Q: The target is deoxynucleoside monophosphate kinase from unclassified Caudoviricetes: MKRLPNIALLARTRAGKDTFFKIAEELGYHVRRVAYGDTMKRMFHNDFPMIPSVPKPIAHYQKYNFMREIDSEVFVRPTIADVLLHKNTLAQYGLNVPAYIFTDVRQLNEHQACEQLGCVFVRIEADESVRAERMREAGEEVNEKILNAPTERAVDVLRADYVITNNGDSKLFEQQVKNLLQKLEVTN

The starting binder is: MTEKERKRAEFLREMALFVSVFLRRHYPLDDVDIDVVYLDEETISFSTTKATVIVDSDGNFLKFIKN

Backbone model:
């Protein structure tokens, strides 16, 4: 069985993080998606069960995120604990452990936690105009403040091991992902 | 109670719940009584003996102070 290392994706919004994960899955690699943002949303709805997840409570999530100012590790700690629990449980039962693919690394402490898990860092680049069109196609309002938010720019300064581009042709992106994943394959 | 007063009361109650959740994660064994004070028209302080959280009138975080 061909295995991947853990992978952490560094990308601005709509650059192709979910598509990267889908391609890895479709190529038959044993992978599991991990997102710090999913931990935040789960914790929010546990704390505020009266607020529905549909429609998406964007304003509430934004306010909940300031908990990082009180405890910078508040979402990192449980995310890593869940990964380690999942890994150790599978290993205890003799089951195959997936490669974990972190899809939303945006901050230095998130990056550092992924380094400690042995992640290979892959940056996905896409031009602002391409990302704006993808937001529009998804029915999202496009504005310059969203595209250039400080959290978007923070990703650019994080160290990457590899860079791939996703500027339009999905077959070219898929081939880049395939070639990269084949390069990263770990032999026993 | 006017509609403006009702909306303000609802805002304060929701923010007190947010602040209580945040502070209980830091101080899980303490009783958390939250003292709510308007510092000015657009700035609200939510305080316990252990900490103060300051927000604007839209509920955006401004400052955290460990007492």
């Amino acid at each position: 069985m061909k295995r991947l290392p853990n992978i952490a994706l560094l990308a601005r919004t709509r650059a192709g993080k979910d598509t990267f994960f889908k391609i890895a899955e479709e190529l038959g690699y044993h992978v599991r998606r991990v997102a710090y943002g999913d931990t935040m949303k789960r914790m929010f709805h546990n704390d505020f069960p009266m607020i529905p997840s549909v429609p998406k409570p964007i304003a509430h999530y934004q306010k909940y995120n300031f908990m990082r100012e009180i405890d910078s590790e508040v979402f990192v700690r449980p995310t890593i604990a869940d990964v380690l629990l999942h890994k150790n449980t599978l290993a205890q039962y003799g089951l195959n452990v997936p490669a974990y693919i972190f899809t939303d690394v945006r901050q230095l402490n998130e990056h550092q936690a992924c380094e400690q898990l042995g992640c290979v860092f892959v940056r996905i680049e896409a031009d602002e105009s391409v990302r704006a069109e993808r937001m529009r196609e998804a029915g999202e309002e496009v504005n310059e403040k969203i595209l250039n938010a400080p959290t978007e720019r923070a990703v650019d300064v994080l160290r990457a091991d590899y860079v791939i581009t996703n500027n339009g042709d999905s077959k070219l992106f898929e081939q880049q992902v395939k070639n990269l994943l084949q390069k990263l394959e770990v032999t026993n | 109670m006017t509609e403006k007063e009702r909306k303000r009361a609802e805002f304060l109650r929701e923010m007190a719940l947010f602040v209580s959740v945040f502070l209980r994660r830091h101080y899980p064994l303490d009783d958390v009584d939250i003292d709510v004070v308007y510092l000015d028209e657009e700035t609200i302080s939510f305080s316990t003996t252990k900490a103060t959280v300051i927000v604007d009138s839209d509920g955006n975080f401004l400052k955290f102070i460990k007492n």

A: All structures and binding effects here are computed, not measured.

Q: Binder loop residue Y27 has no steady contact, while F61, on strand 4, packs against target F66 and E69. With Y27L and F61V, is the binder predicted to become less sticky?

A: Yes, and no reliable pose emerges. Valine may be too small to cover target F66, though the mutations aren't separated.

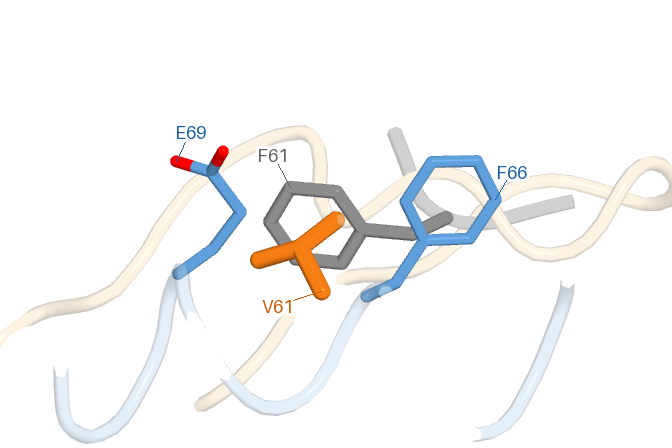
F61V near target F66 and E69, with the old side chain gray, the new one orange and target residues blue. Dashes in these pictures mark polar contacts in a single prediction; the text follows the consensus of the predictions, so the two can differ.

Q: Do S47G, at a noncontacting site on strand 2, and F61Y strengthen or weaken the modelled complex?

A: They weaken it, leaving the binder's placement uncertain. Glycine may loosen the strand.

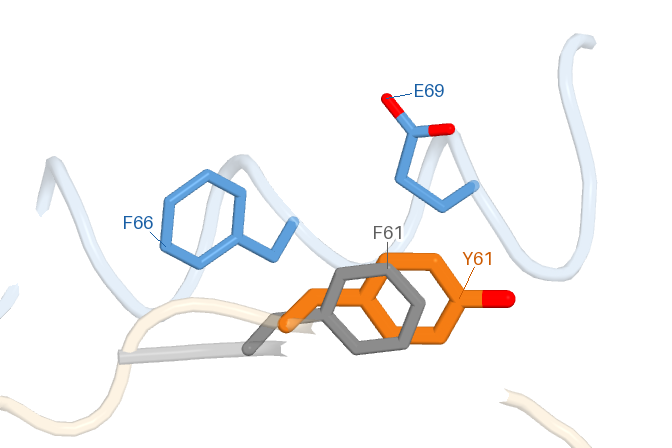
F61Y near target F66 and E69.

Q: What is the expected outcome of F61Y with K4R, at a helix position lacking steady contact?

A: Probably diminished binding, with no dependable pose. Both mutations are conservative, and the contacts offer no explanation.

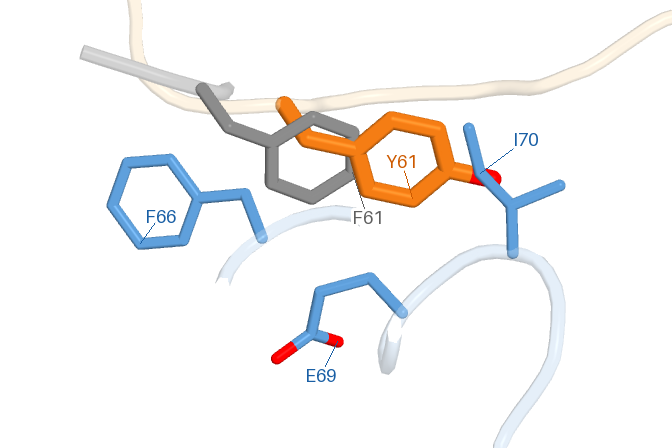
F61Y near target F66, E69 and I70.

Q: In the binder's helix, E14 hydrogen-bonds to target H60, and F18 packs against target F44, F48, H60, K63 and Y64. Do E14K, F18Q and F61Y reduce predicted stickiness?

A: Yes, and the docking becomes uncertain. Glutamine probably suits that aromatic pocket poorly, and lysine may repel target K63.

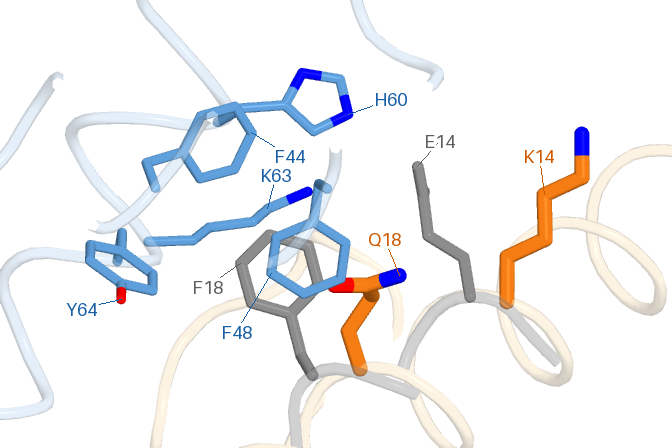
F18Q and E14K, overlaid on the parent pose, near target F44, F48, H60, K63 and Y64.

Q: V53, on binder strand 3, touches target F66. Do V53F and the loop mutation Y27I strengthen or weaken the predicted complex?

A: They strengthen it, and this mutant becomes the parent sequence. F53 reaches both F66 and I70 on the target, while I27 makes no steady contact. The larger ring plausibly buries more hydrophobic surface, though it isn't tested alone.

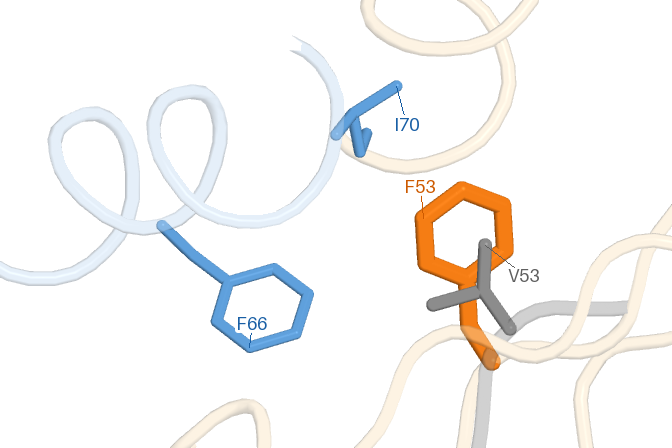
V53F near target F66 and I70.

Q: Binder F61 now touches target K63 and F66, while loop residues D30 and I34 make no lasting contact. What is expected from D30S, I34S and F61Y?

A: Probably much improved binding, making this the new parent sequence. The pose shifts, and Y61 packs against target F66 and E69, hydrogen-bonding to the latter. Binder F11 and E14 now touch target K63, E14 through a salt bridge. Binder E14, F22 and R25 lose their links to target H60, F66 and Y64, respectively.

Neither serine touches the target steadily. Tyrosine's hydroxyl may help, but F61Y also appears in the earlier weaker mutants, so any benefit seems to depend on the surrounding sequence.

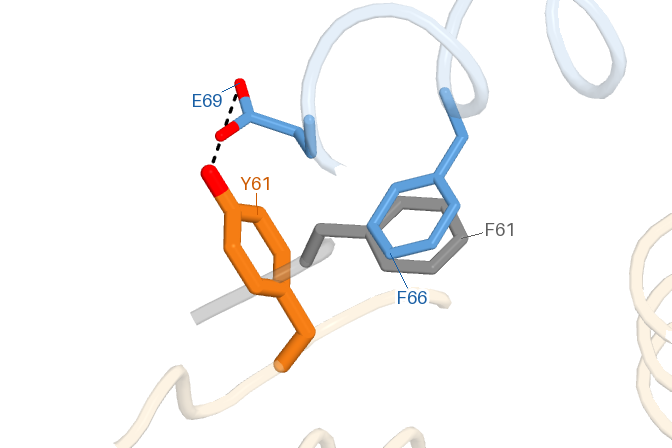
F61Y near target F66 and E69, with the old binder overlaid on the new pose.

Q: In the binder's helix, R25 forms a salt bridge with target D47, and H26 hydrogen-bonds to it and touches target M43. Do R25S and H26Y make the modelled binder less sticky?

A: Yes, far less, with no trustworthy pose. Serine lacks the charge and reach to pair with D47, and tyrosine may not fit histidine's place.

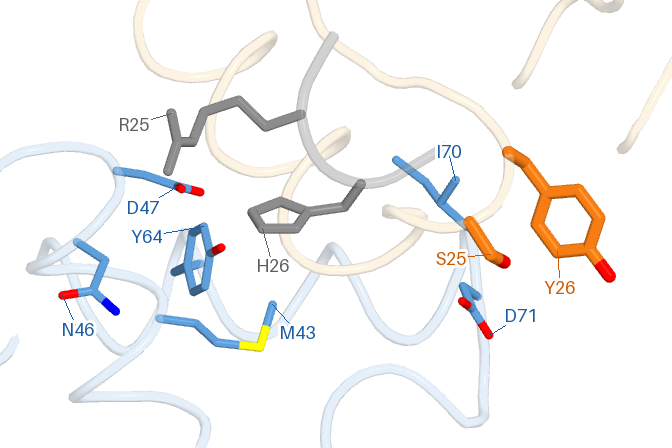
H26Y and R25S, overlaid on the parent pose, near target M43, D47 and Y64.

Q: Binder E14 pairs with target K63, and helix residue L23 only grazes target I70. Do E14V and L23R strengthen or weaken the predicted complex?

A: They weaken it greatly, and its arrangement is unresolved. Valine cannot form the salt bridge, and arginine may put charge beside a hydrophobic patch.

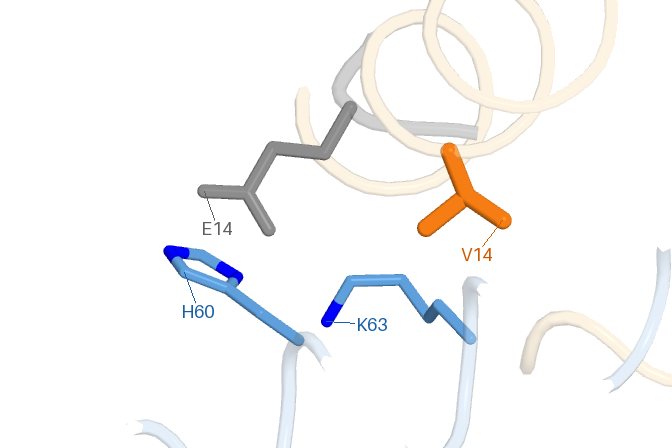
E14V, overlaid on the parent pose, near target H60 and K63.

Q: F11, in the binder's helix, rests against target K63. What is expected from F11D, E14V and R25M, which also replace both salt-bridging residues?

A: Probably much diminished binding, without a settled pose. The likely cost is losing both charge pairs and the ring against the lysine.

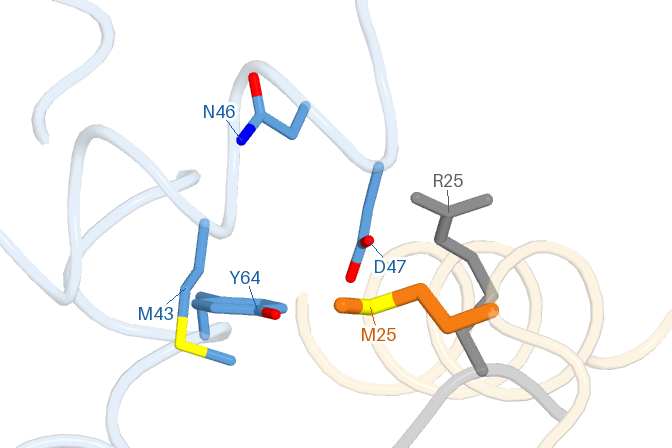
R25M, overlaid on the parent pose, near target M43, N46, D47 and Y64.

Q: Binder helix residue F22 packs among target Y64, M67, I70 and V74. Do E14H, F22M and Y61R, also replacing the partners of target K63 and E69, lower predicted stickiness?

A: Yes, sharply, and no convincing pose remains. Histidine lacks glutamate's negative charge, and flexible methionine and arginine may pack less well than the rings.

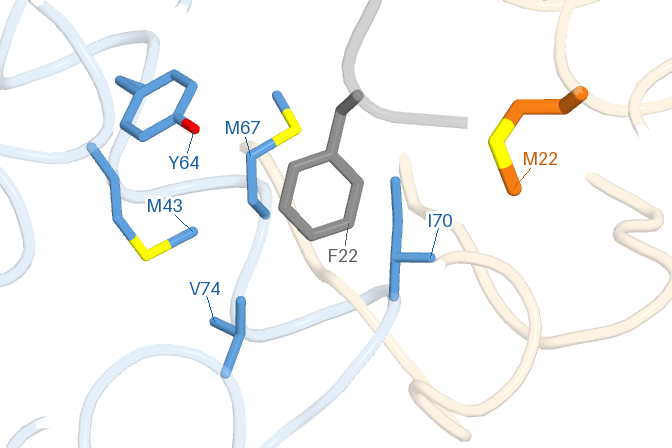
F22M, overlaid on the parent pose, near target Y64, M67, I70 and V74.

Q: Do E14Q, R25Q and Y61K, at the binder's contacts with target K63, D47 and E69, strengthen or weaken the modelled complex?

A: They weaken it severely, leaving the pose in doubt. Glutamine can hydrogen-bond but is neutral, suggesting that charge matters. Lysine also gives up the ring against target F66.

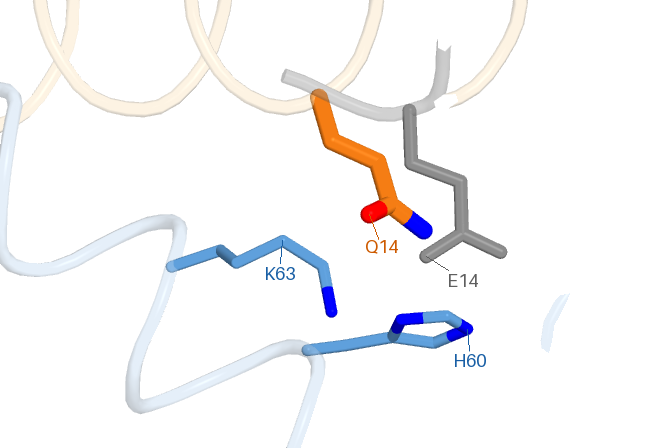
E14Q, overlaid on the parent pose, near target H60 and K63.

Q: Binder helix residue V21 touches target D47 and F48. What is expected from V21E together with F11Q and E14D, both facing target K63?

A: Probably far poorer binding, with no reliable placement. E21 may repel target D47. D14 keeps its charge but may be too short, and Q11 offers less hydrophobic surface.

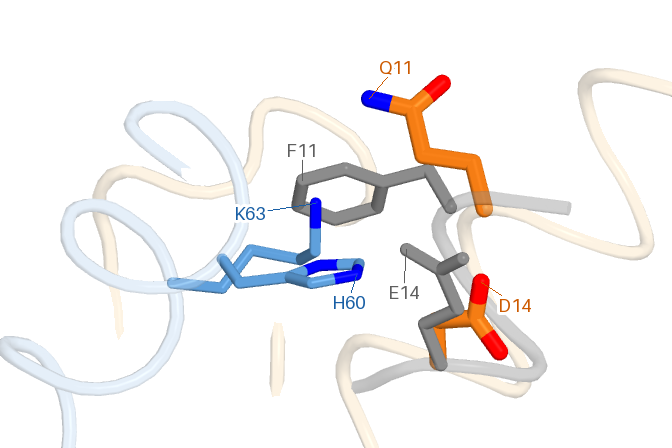
E14D and F11Q, overlaid on the parent pose, near target H60 and K63.

Q: Binder helix residue V19 touches target F66, strand residue F46 touches target F66 and I70, and F53 now touches target E69 and I70. With V19I, F46Y and F53T, is the binder predicted to be less sticky?

A: Yes, much less. I19 meets target M67 and I70, Y46 keeps only I70, and T53 has no steady contact. Binder R25 gains a hydrogen bond to the backbone of target N46, but binder Y61 and K63 lose theirs to target E69. Reduced cover over target F66 and the missing ring at 53 may be responsible.

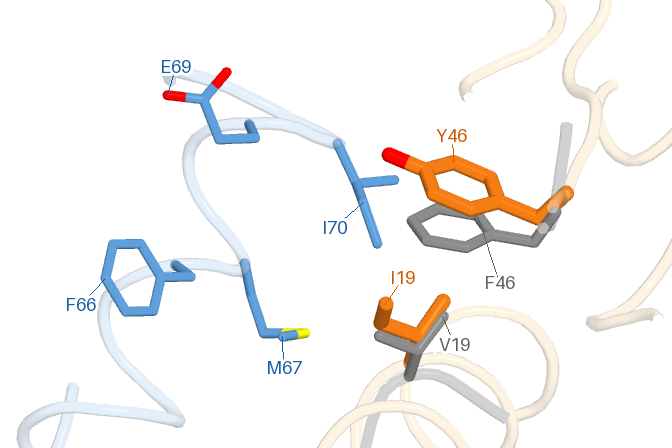
V19I and F46Y near target F66, M67, E69 and I70.

Q: Binder S20, in the helix, and S45, on strand 2, have no steady target contacts. Do S20R and S45T strengthen or weaken the predicted complex?

A: They weaken it greatly, and the docking is uncertain. The contacts don't explain this; bulkier side chains might disturb the binder's own fold.

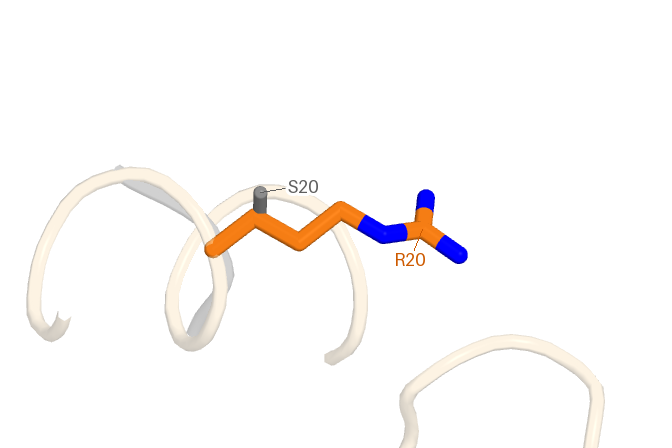
S20R, with no target residue close enough to be drawn.

Q: What is expected from F18Y and H26Q, with binder F18 in the target's aromatic pocket and H26 against target M43 and D47?

A: Probably much diminished binding, with no credible pose. The pocket may not accommodate a hydroxyl, or glutamine may replace histidine's ring poorly.

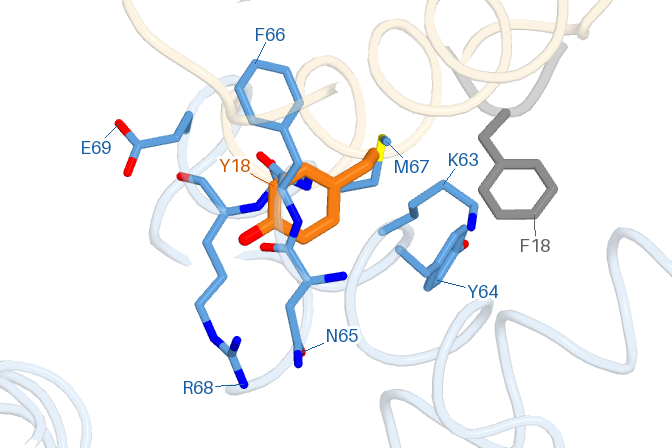
F18Y, overlaid on the parent pose, near target K63, Y64, F66 and M67.

Q: Which design is best overall?

A: The one carrying Y27I, D30S, I34S, V53F and F61Y, confidently placed and predicted to bind far better than the start: MTEKERKRAEFLREMALFVSVFLRRHIPLSDVDSDVVYLDEETISFSTTKATFIVDSDGNYLKFIKN

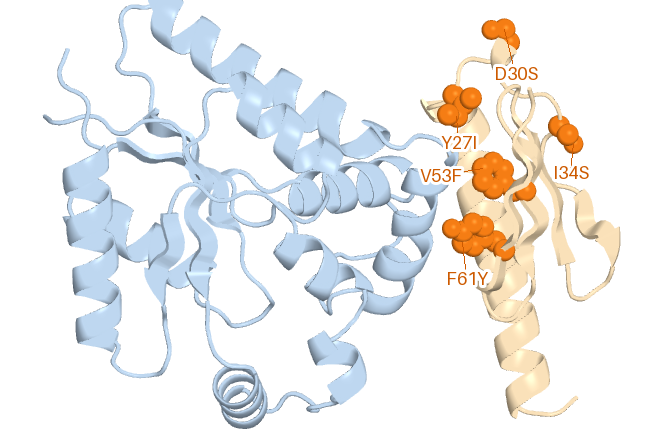
The final complex, target pale blue and binder pale orange, with side chains that differ from the start as orange spheres.

Q: What does this target want from a binder?

A: The predictions favor a hydrophobic center with matched charges at its edges. Binder F18 fills the pocket around target F44, F48 and Y64, with V21 beside it, and F22 packs against target Y64, M67, I70 and V74. The strands supply aromatic rings at 46, 53 and 61 over target F66, E69 and I70, with Y61 also hydrogen-bonding to E69.

At the edges, they favor binder F11 and acidic E14 against target K63, and basic R25 and hydrogen-bonding H26 against target D47. They disfavor neutralizing those charges, shrinking the rings or making them polar, and placing an acid near target D47. Because the mutations come in groups, each position's individual role remains an inference.